The target is a putative D-arabinitol 2-dehydrogenase from Sordariomycetes fungi, possibly a single domain of it. Its binding site is an exposed strand flanked by helices with many nonpolar side chains.

Target sequence: MASLRRPECSKSALPVYNSSKAAVIQLARNLAMEWSPIREDGTGGIRVNCISPGHILTPMVLKNFEEDPGLREKWEAANMMGRLAETSEFKGAALFLLSSASSFMTGNNLIIDGGHTSW

Starting 90-residue minibinder: SLEDAVDAFFDTLLDSGVSSVDVAPVIEEMLRAHRAGDFARLRELARRYPSAFFVDEDDDPDRPDTLRFGFAVIDDDGKLVIFTFTVDNQ

Co-folded model of the target and the binder:
């Protein structure tokens, strides 16, 4: 318990986004600012959101695990849930964001990463 | 259907080997096509770019204000981000 709360390791893992990821998420915000308002000509009214998955267990990732022993354990341990995602685990979020169930969401980044960025 | 389009997108997304692409021009072209009411162009763009999809469930040619599409991006670290663009039915 006490050893798992080492601030340096926890704080080093807390910066969720490098500059390129932060730029992509900011693009979603900029597009939301541009396109969410309804204009006088009837254009706009477009909600813009994004999903940021954690590591996904894909065939290419499985191949990398074969070539780098210990990498799978390292990636799994970085998540609170102790496992990697499967592709199917993001379909519900996409359905939610593409439906009226999310009618007041725009400019949002929905993080789905097994707790990777939250501890 | 929306569910079918999303299922198809996720079933092929990581198999297609989506690579880095400058997404701003593609997104801008899709938004321009929407502004023009050119849903044929939107469907063409979705077919051309494996990292994109367009959902035309409930699409009515006489109601061009309905739009649902998504777009996958790989950042510089190889991590996936998925954009969604939605015009809700009025």

The binder's fourth strand pairs with the target's R47, N49 and I51. Its first helix lies against target F90 to L98, and its second reaches target L31 and W35.

Every structure here is computed, and every verdict on binding is a prediction from the modeled interface rather than a measurement. Each variant makes replacements in the current lead, which at first is the starting design.

## Variant 1

What do H34E, V73I, D77E and T86P do together? They are predicted to destabilize the complex severely, and no reliable binding arrangement emerges. In the lead, the binder's T86 shares a backbone hydrogen bond with target R47, and its H34 rests against target I46. Proline lacks the backbone NH used in strand pairing, making it a plausible culprit, though a new charge beside I46 could also hurt.

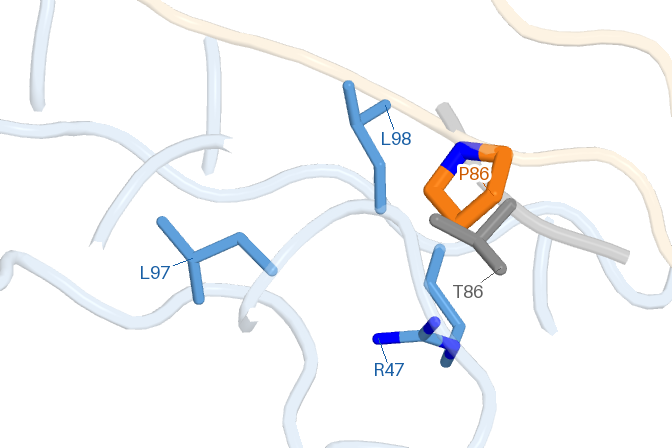
T86P with target R47, L97 and L98, showing the old side chain in gray, the new one in orange and the target's residues in blue. Dashes in these pictures mark polar contacts in a single prediction; the text counts only contacts that most of the models share.

## Variant 2

How does the design fare with R35K, F69L and F83N? A large destabilization is predicted. The binder's F83, on the pairing strand, covered target V24, L27 and A28, a nonpolar patch that the small, polar asparagine only skims. The binder moves, and its K35 keeps little of the arginine's contact with target W35. Position 69 is marginal either way, so losing the ring at 83 seems the likeliest cause.

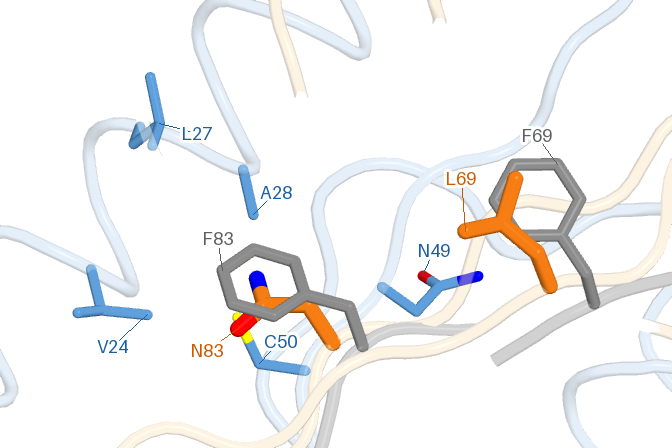
F83N and F69L, with target V24, L27, A28, N49 and C50.

## Variant 3

What follows from K79V, V81I and T84N, all in the fourth strand? The complex is predicted to be less stable. The binder's T84 paired with target N49 and nestled against L97 and L98, whereas N84 pairs with target R47, suggesting that the strand has slipped. Binder V79 reaches more of the target, but I81 loses target C50, and contacts with target T58 and P53 also disappear.

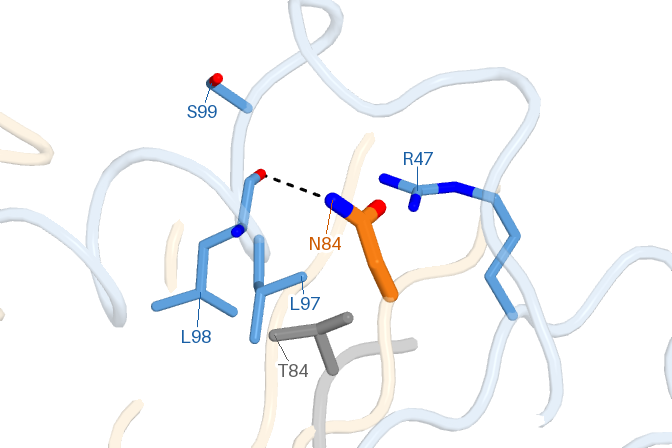
T84N with target R47, L97, L98 and S99, the old binder laid onto the new pose.

## Variant 4

What is the effect of L14F, H34F, K79E and T86V? They are predicted to stabilize the complex, and this variant becomes the current lead. In the first helix, binder F14 keeps the leucine's contacts with target I56 and T58 and adds T87 and F90. Binder F34 adds target W35 to I46, and E79 forms a salt bridge with target K21, where two lysines had met.

Binder V86 gives up a hydrogen bond to the target's L97 backbone but stays paired with R47. Wider nonpolar contact and better charge matching could both help, and no single replacement can be credited.

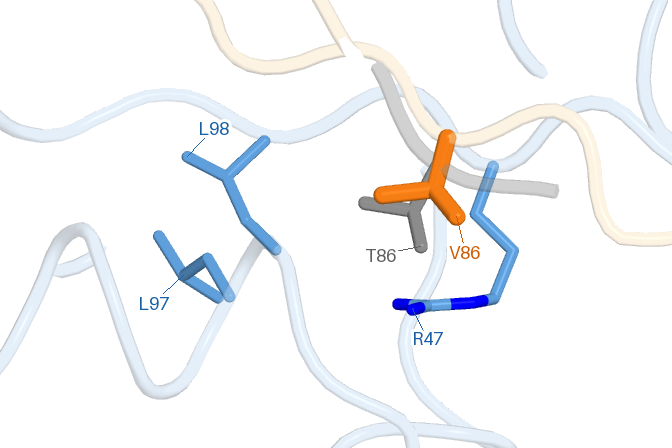
T86V beside target R47, L97 and L98.

## Variant 5

What happens with R68L, D75R, T84S and F85Y? The model predicts strong destabilization and cannot place the binder with confidence. Binder R68 had hydrogen-bonded to the target's L98 backbone, which a leucine side chain cannot do, and D75R puts a positive charge near target K21. Serine lacks the methyl group that T84 could offer target L97 and L98, while tyrosine brings a hydroxyl toward target L31, W35 and V48. Any of these might contribute.

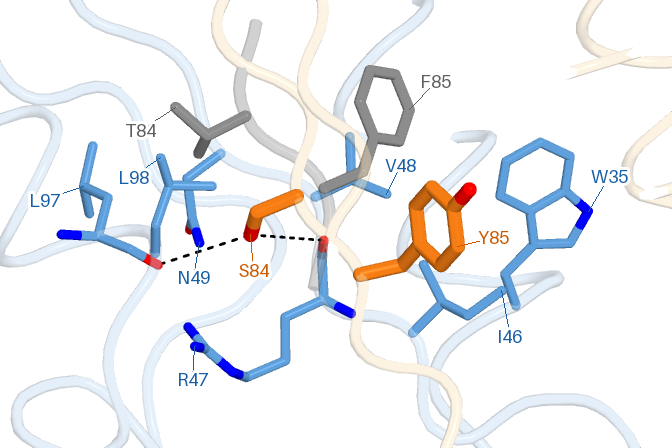
T84S and F85Y, with target W35, I46, R47, V48, N49, L97 and L98.

## Variant 6

Where do G17W, D76E and T84Q leave the design? The predicted complex is much less stable. Binder Q84 still pairs with target N49 and even reaches A94, but the binder sits differently and the threonine's additional hydrogen bond to N49 is gone. The loop residues W17 and E76 make no firm contact. A long polar side chain may fit poorly beside the target's leucines, although the contacts do not explain so large a loss.

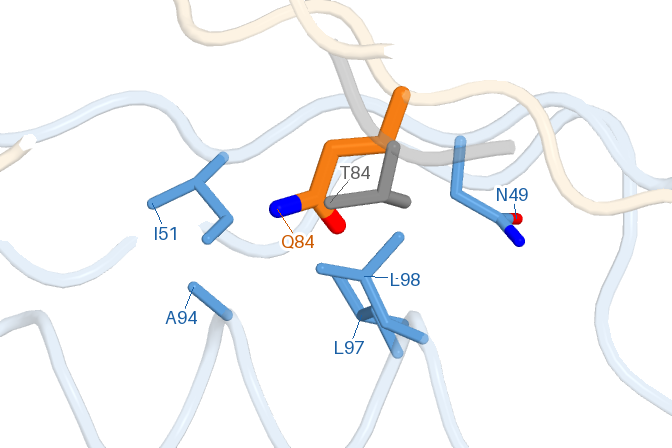
T84Q among target N49, I51, A94, L97 and L98.

## Variant 7

How do V6E, I27R, F83E and F85V affect binding? They are predicted to destabilize the complex greatly, leaving no dependable model of it. Binder V6 lay against target K91 and L95, and F83 against target V24 and A28, so both glutamates land on largely nonpolar surfaces. Valine at 85 also offers much less to target L31, W35 and V48. Misplaced charge and lost packing probably combine; binder I27 had no lasting target contact.

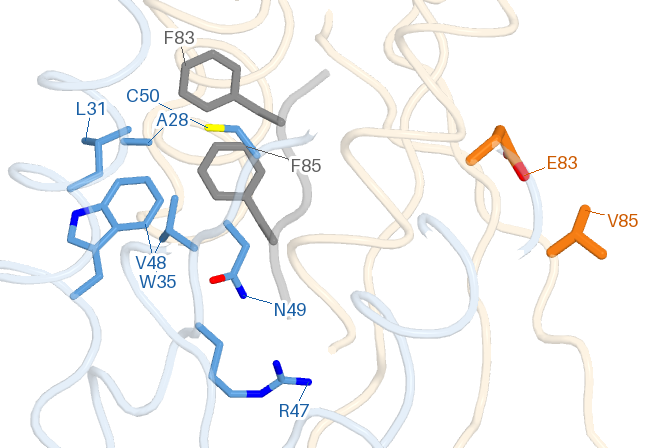
F83E and F85V with target A28, L31, W35, R47, V48, N49 and C50, the variant laid onto the earlier design's pose.

## Variant 8

What comes of F10Y, L31M and I82V? Destabilization is the prediction. Binder Y10 meets the same target residues as the phenylalanine, F90, K91 and A94, and V82 stays paired with target I51. Binder M31 adds contact with the target's L31, but binder F34 and F85 both lose target W35. Poorer coverage of that tryptophan may matter, as may the added hydroxyl at 10.

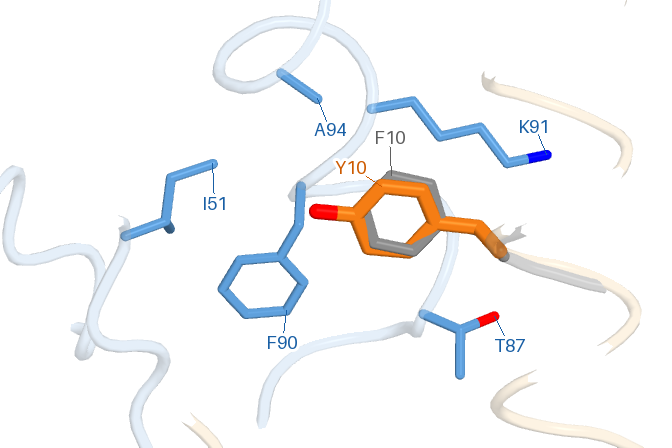
F10Y with target I51, T87, F90, K91 and A94.

## Variant 9

What does the model make of F10Q, I27W and T84E? It predicts a sharply destabilized complex with no trustworthy docking position. Glutamine removes the binder's ring from target F90, K91 and A94, and glutamate brings a charge to the spot beside target L97 and L98. Both plausibly spoil nonpolar packing, while the part played by the bulky tryptophan in the second helix is unknown.

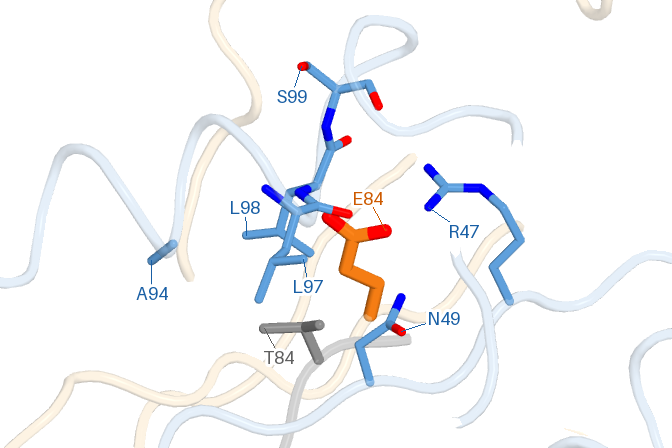
T84E with target R47, N49, A94, L97, L98 and S99, the variant laid onto the earlier design's pose.

## Variant 10

How does the first helix respond to E3M, F10Y and F14L? These replacements are predicted to destabilize the complex substantially. The binder's F14 spanned target I56, T58, T87 and F90, but L14 keeps only T87 as the binder repositions. Binder Y10 gains target T87 and a hydrogen bond to the F90 backbone while losing A94, and M3 still meets target L95. The new bond apparently cannot make up for the lost packing.

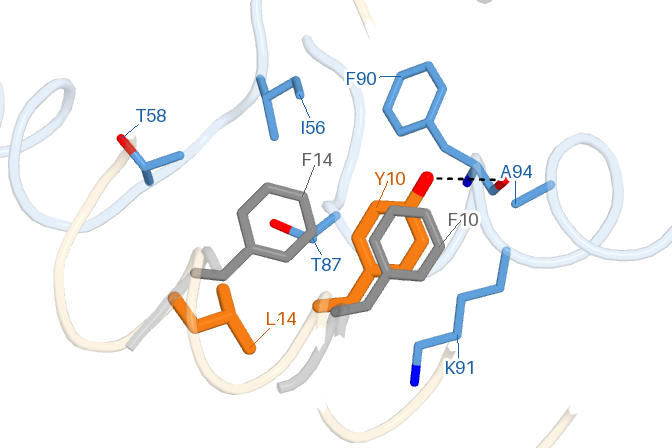
F10Y and F14L, with target I56, T58, T87, F90, K91 and A94.

## Variant 11

And the second helix, with L31I, F34M and R35S? A more stable complex is predicted, so all three carry forward into the current lead. Binder I31 touches the target's L31 as well as W35, and M34 retains target W35 and I46. Binder S35 forfeits the arginine's salt bridge with target E34. A snugger fit around W35 is possible, but extra reach alone cannot explain the gain, since methionine at 31 also touched both target residues.

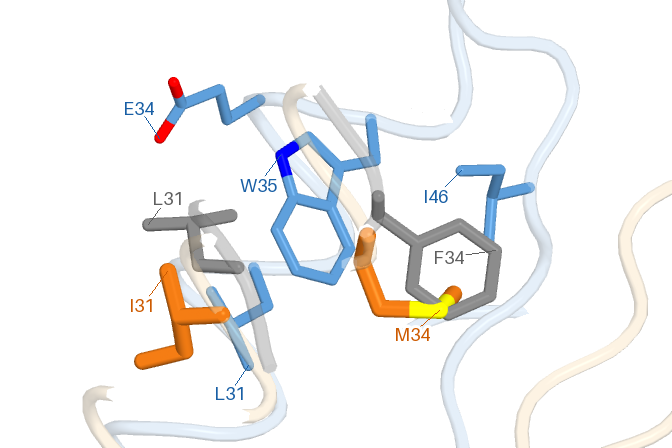
L31I and F34M beside target L31, E34, W35 and I46.

## Variant 12

What results from F53K, L80M, T84D and V87E? The predicted destabilization is large. Binder K53 abandons target L98, M80 only brushes target P53, and E87 sets a charge against target I46. Binder D84 stays paired with target N49 but loses L97, and the binder's altered position takes F14 off target F90. The shared theme, and the probable cause, is weaker nonpolar contact.

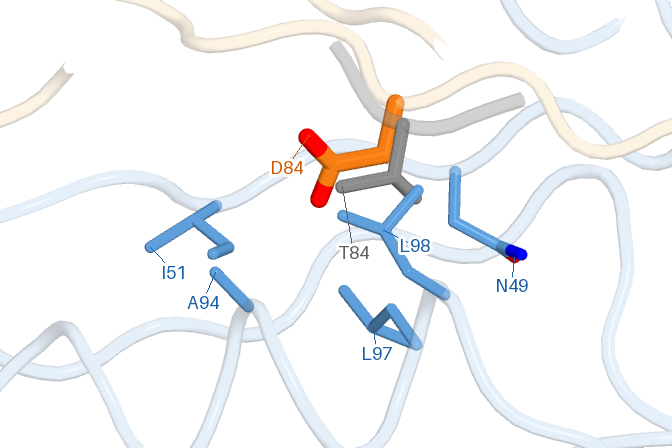
T84D with target N49, I51, A94, L97 and L98.

## Variant 13

What about L2I, S35R and V81T? This set is predicted to stabilize the complex and becomes the current lead. Binder T81 keeps the valine's contacts with target V24 and C50, and its hydroxyl allows a hydrogen bond to target K21. Binder R35 restores the salt bridge with target E34, while I2 holds target L98 but lets go of L95.

Elsewhere, binder L13, S19 and S20 gain contacts with target L14 and P15, as binder F53 and R68 loosen their hold on target L98. The polar bonds and the broader interface may both contribute.

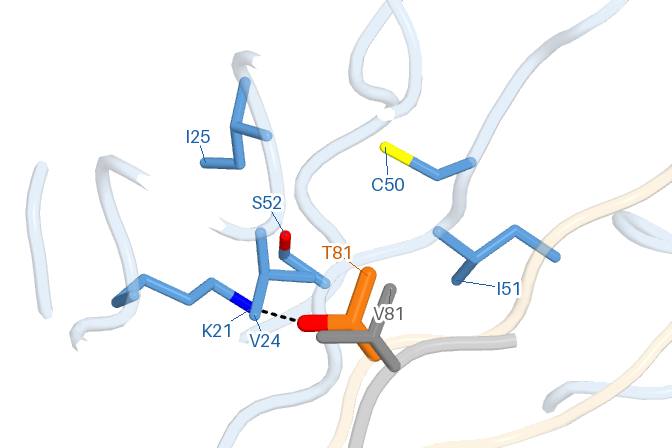
V81T with target K21, V24, I25, C50, I51 and S52.

## Variant 14

How do V21G, M34Q, V73A and V86I perform? The complex is predicted to lose a great deal of stability. In the first strand, binder V21 touched target A13 and paired with L14 and V16, but glycine keeps only the V16 bond. Binder A73 loses the valine's hold on target Y17 and V24. Binder Q34 adds a hydrogen bond to target W35 and I86 reaches target S99, yet these gains seem outweighed by the weaker grip on the target's A13 to Y17 stretch.

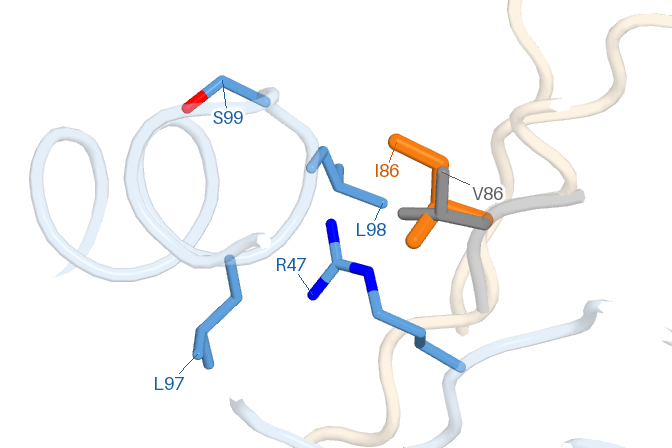
V86I with target R47, L97, L98 and S99.

## Variant 15

What changes with F10L, D22N, F69H and A72R? Modeling points to marked destabilization. Binder L10 retains target F90 and K91 but misses A94. The binder shifts, taking its F14 off target T87 and its L13 and S19 off target P15 and L14. The other three replaced positions had only glancing contacts, so the smaller side chain at 10 is a suspect, though they could disturb the binder's own fold.

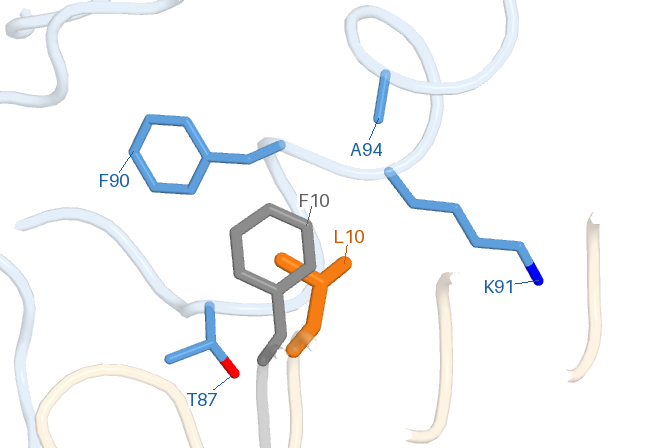
F10L with target T87, F90, K91 and A94.

## Variant 16

What is the outcome of T12E, S19P and I74P? They are predicted to destabilize the complex. Binder S19 had a backbone hydrogen bond to target L14, and I74, in the third strand, had such bonds to target P15 and Y17. All of these vanish, as might be expected from proline's missing NH and rigid backbone. Binder E12 loses only a faint contact.

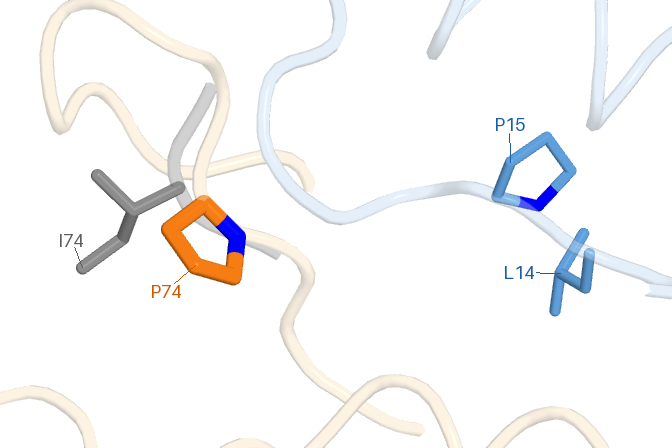
I74P beside target L14 and P15.

## Variant 17

What do E3I, D22W and F85I bring? The prediction is a less stable complex. The binder's F85 bridged target L31, W35 and V48, whereas isoleucine reaches only V48. Binder I3 still meets target L95, and W22 finds no lasting partner. The binder also moves and loses contacts with target L14 and P15. Nonpolar character alone seems insufficient at 85 without the ring's reach.

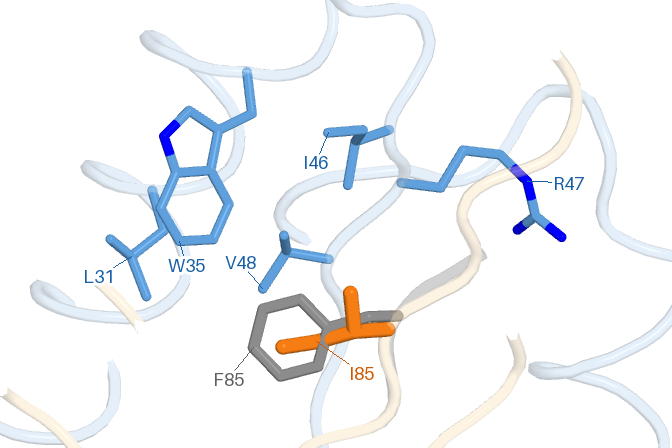
F85I with target L31, W35, I46, R47 and V48.

## What the predictions favor

The best design is variant 13, which combines L2I, L14F, L31I, H34M, K79E, V81T and T86V relative to the start. It is predicted to form a far more stable complex, with a confidently modeled interface.

Final sequence: SIEDAVDAFFDTLFDSGVSSVDVAPVIEEMIRAMRAGDFARLRELARRYPSAFFVDEDDDPDRPDTLRFGFAVIDDDGELTIFTFVVDNQ

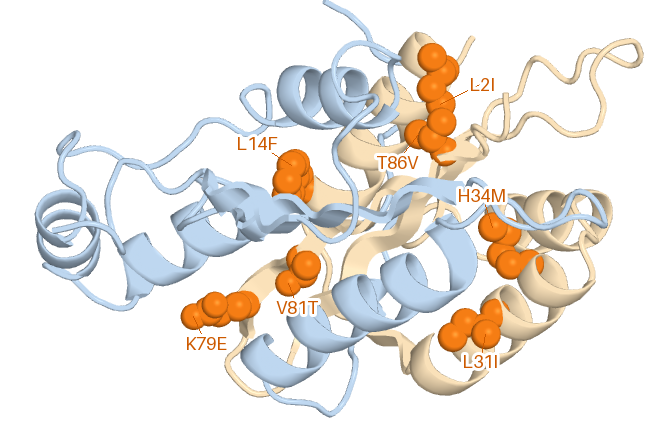
The whole final complex, with the target in pale blue, the binder in pale orange and side chains that differ from the start as orange spheres.

Because replacements came in groups, the preference at any one position is an inference. The predictions favor a binder strand whose positions 82, 84 and 86 pair with target I51, N49 and R47. Threonine suits 84, beside target L97 and L98: every variant with serine, an amide or an acid there fares worse. Binder positions 19, 21 and 74 add backbone bonds along target L14 to Y17.

Around this pairing, the models favor phenylalanine at binder positions 10 and 14, near target F90, and at 83 and 85, over target V24, A28, L31 and V48. Nonpolar side chains at binder 31 and 34 cover target W35. Polar groups fit where they have partners, as binder T81 does with target K21, R35 with target E34, D7 with target K91 and D88 with target R47.

The changes to avoid, by these predictions, are prolines at paired backbone positions, charges on the nonpolar patches, smaller or more polar substitutes for those phenylalanines, and trimming the binder's valines at 21 and 73.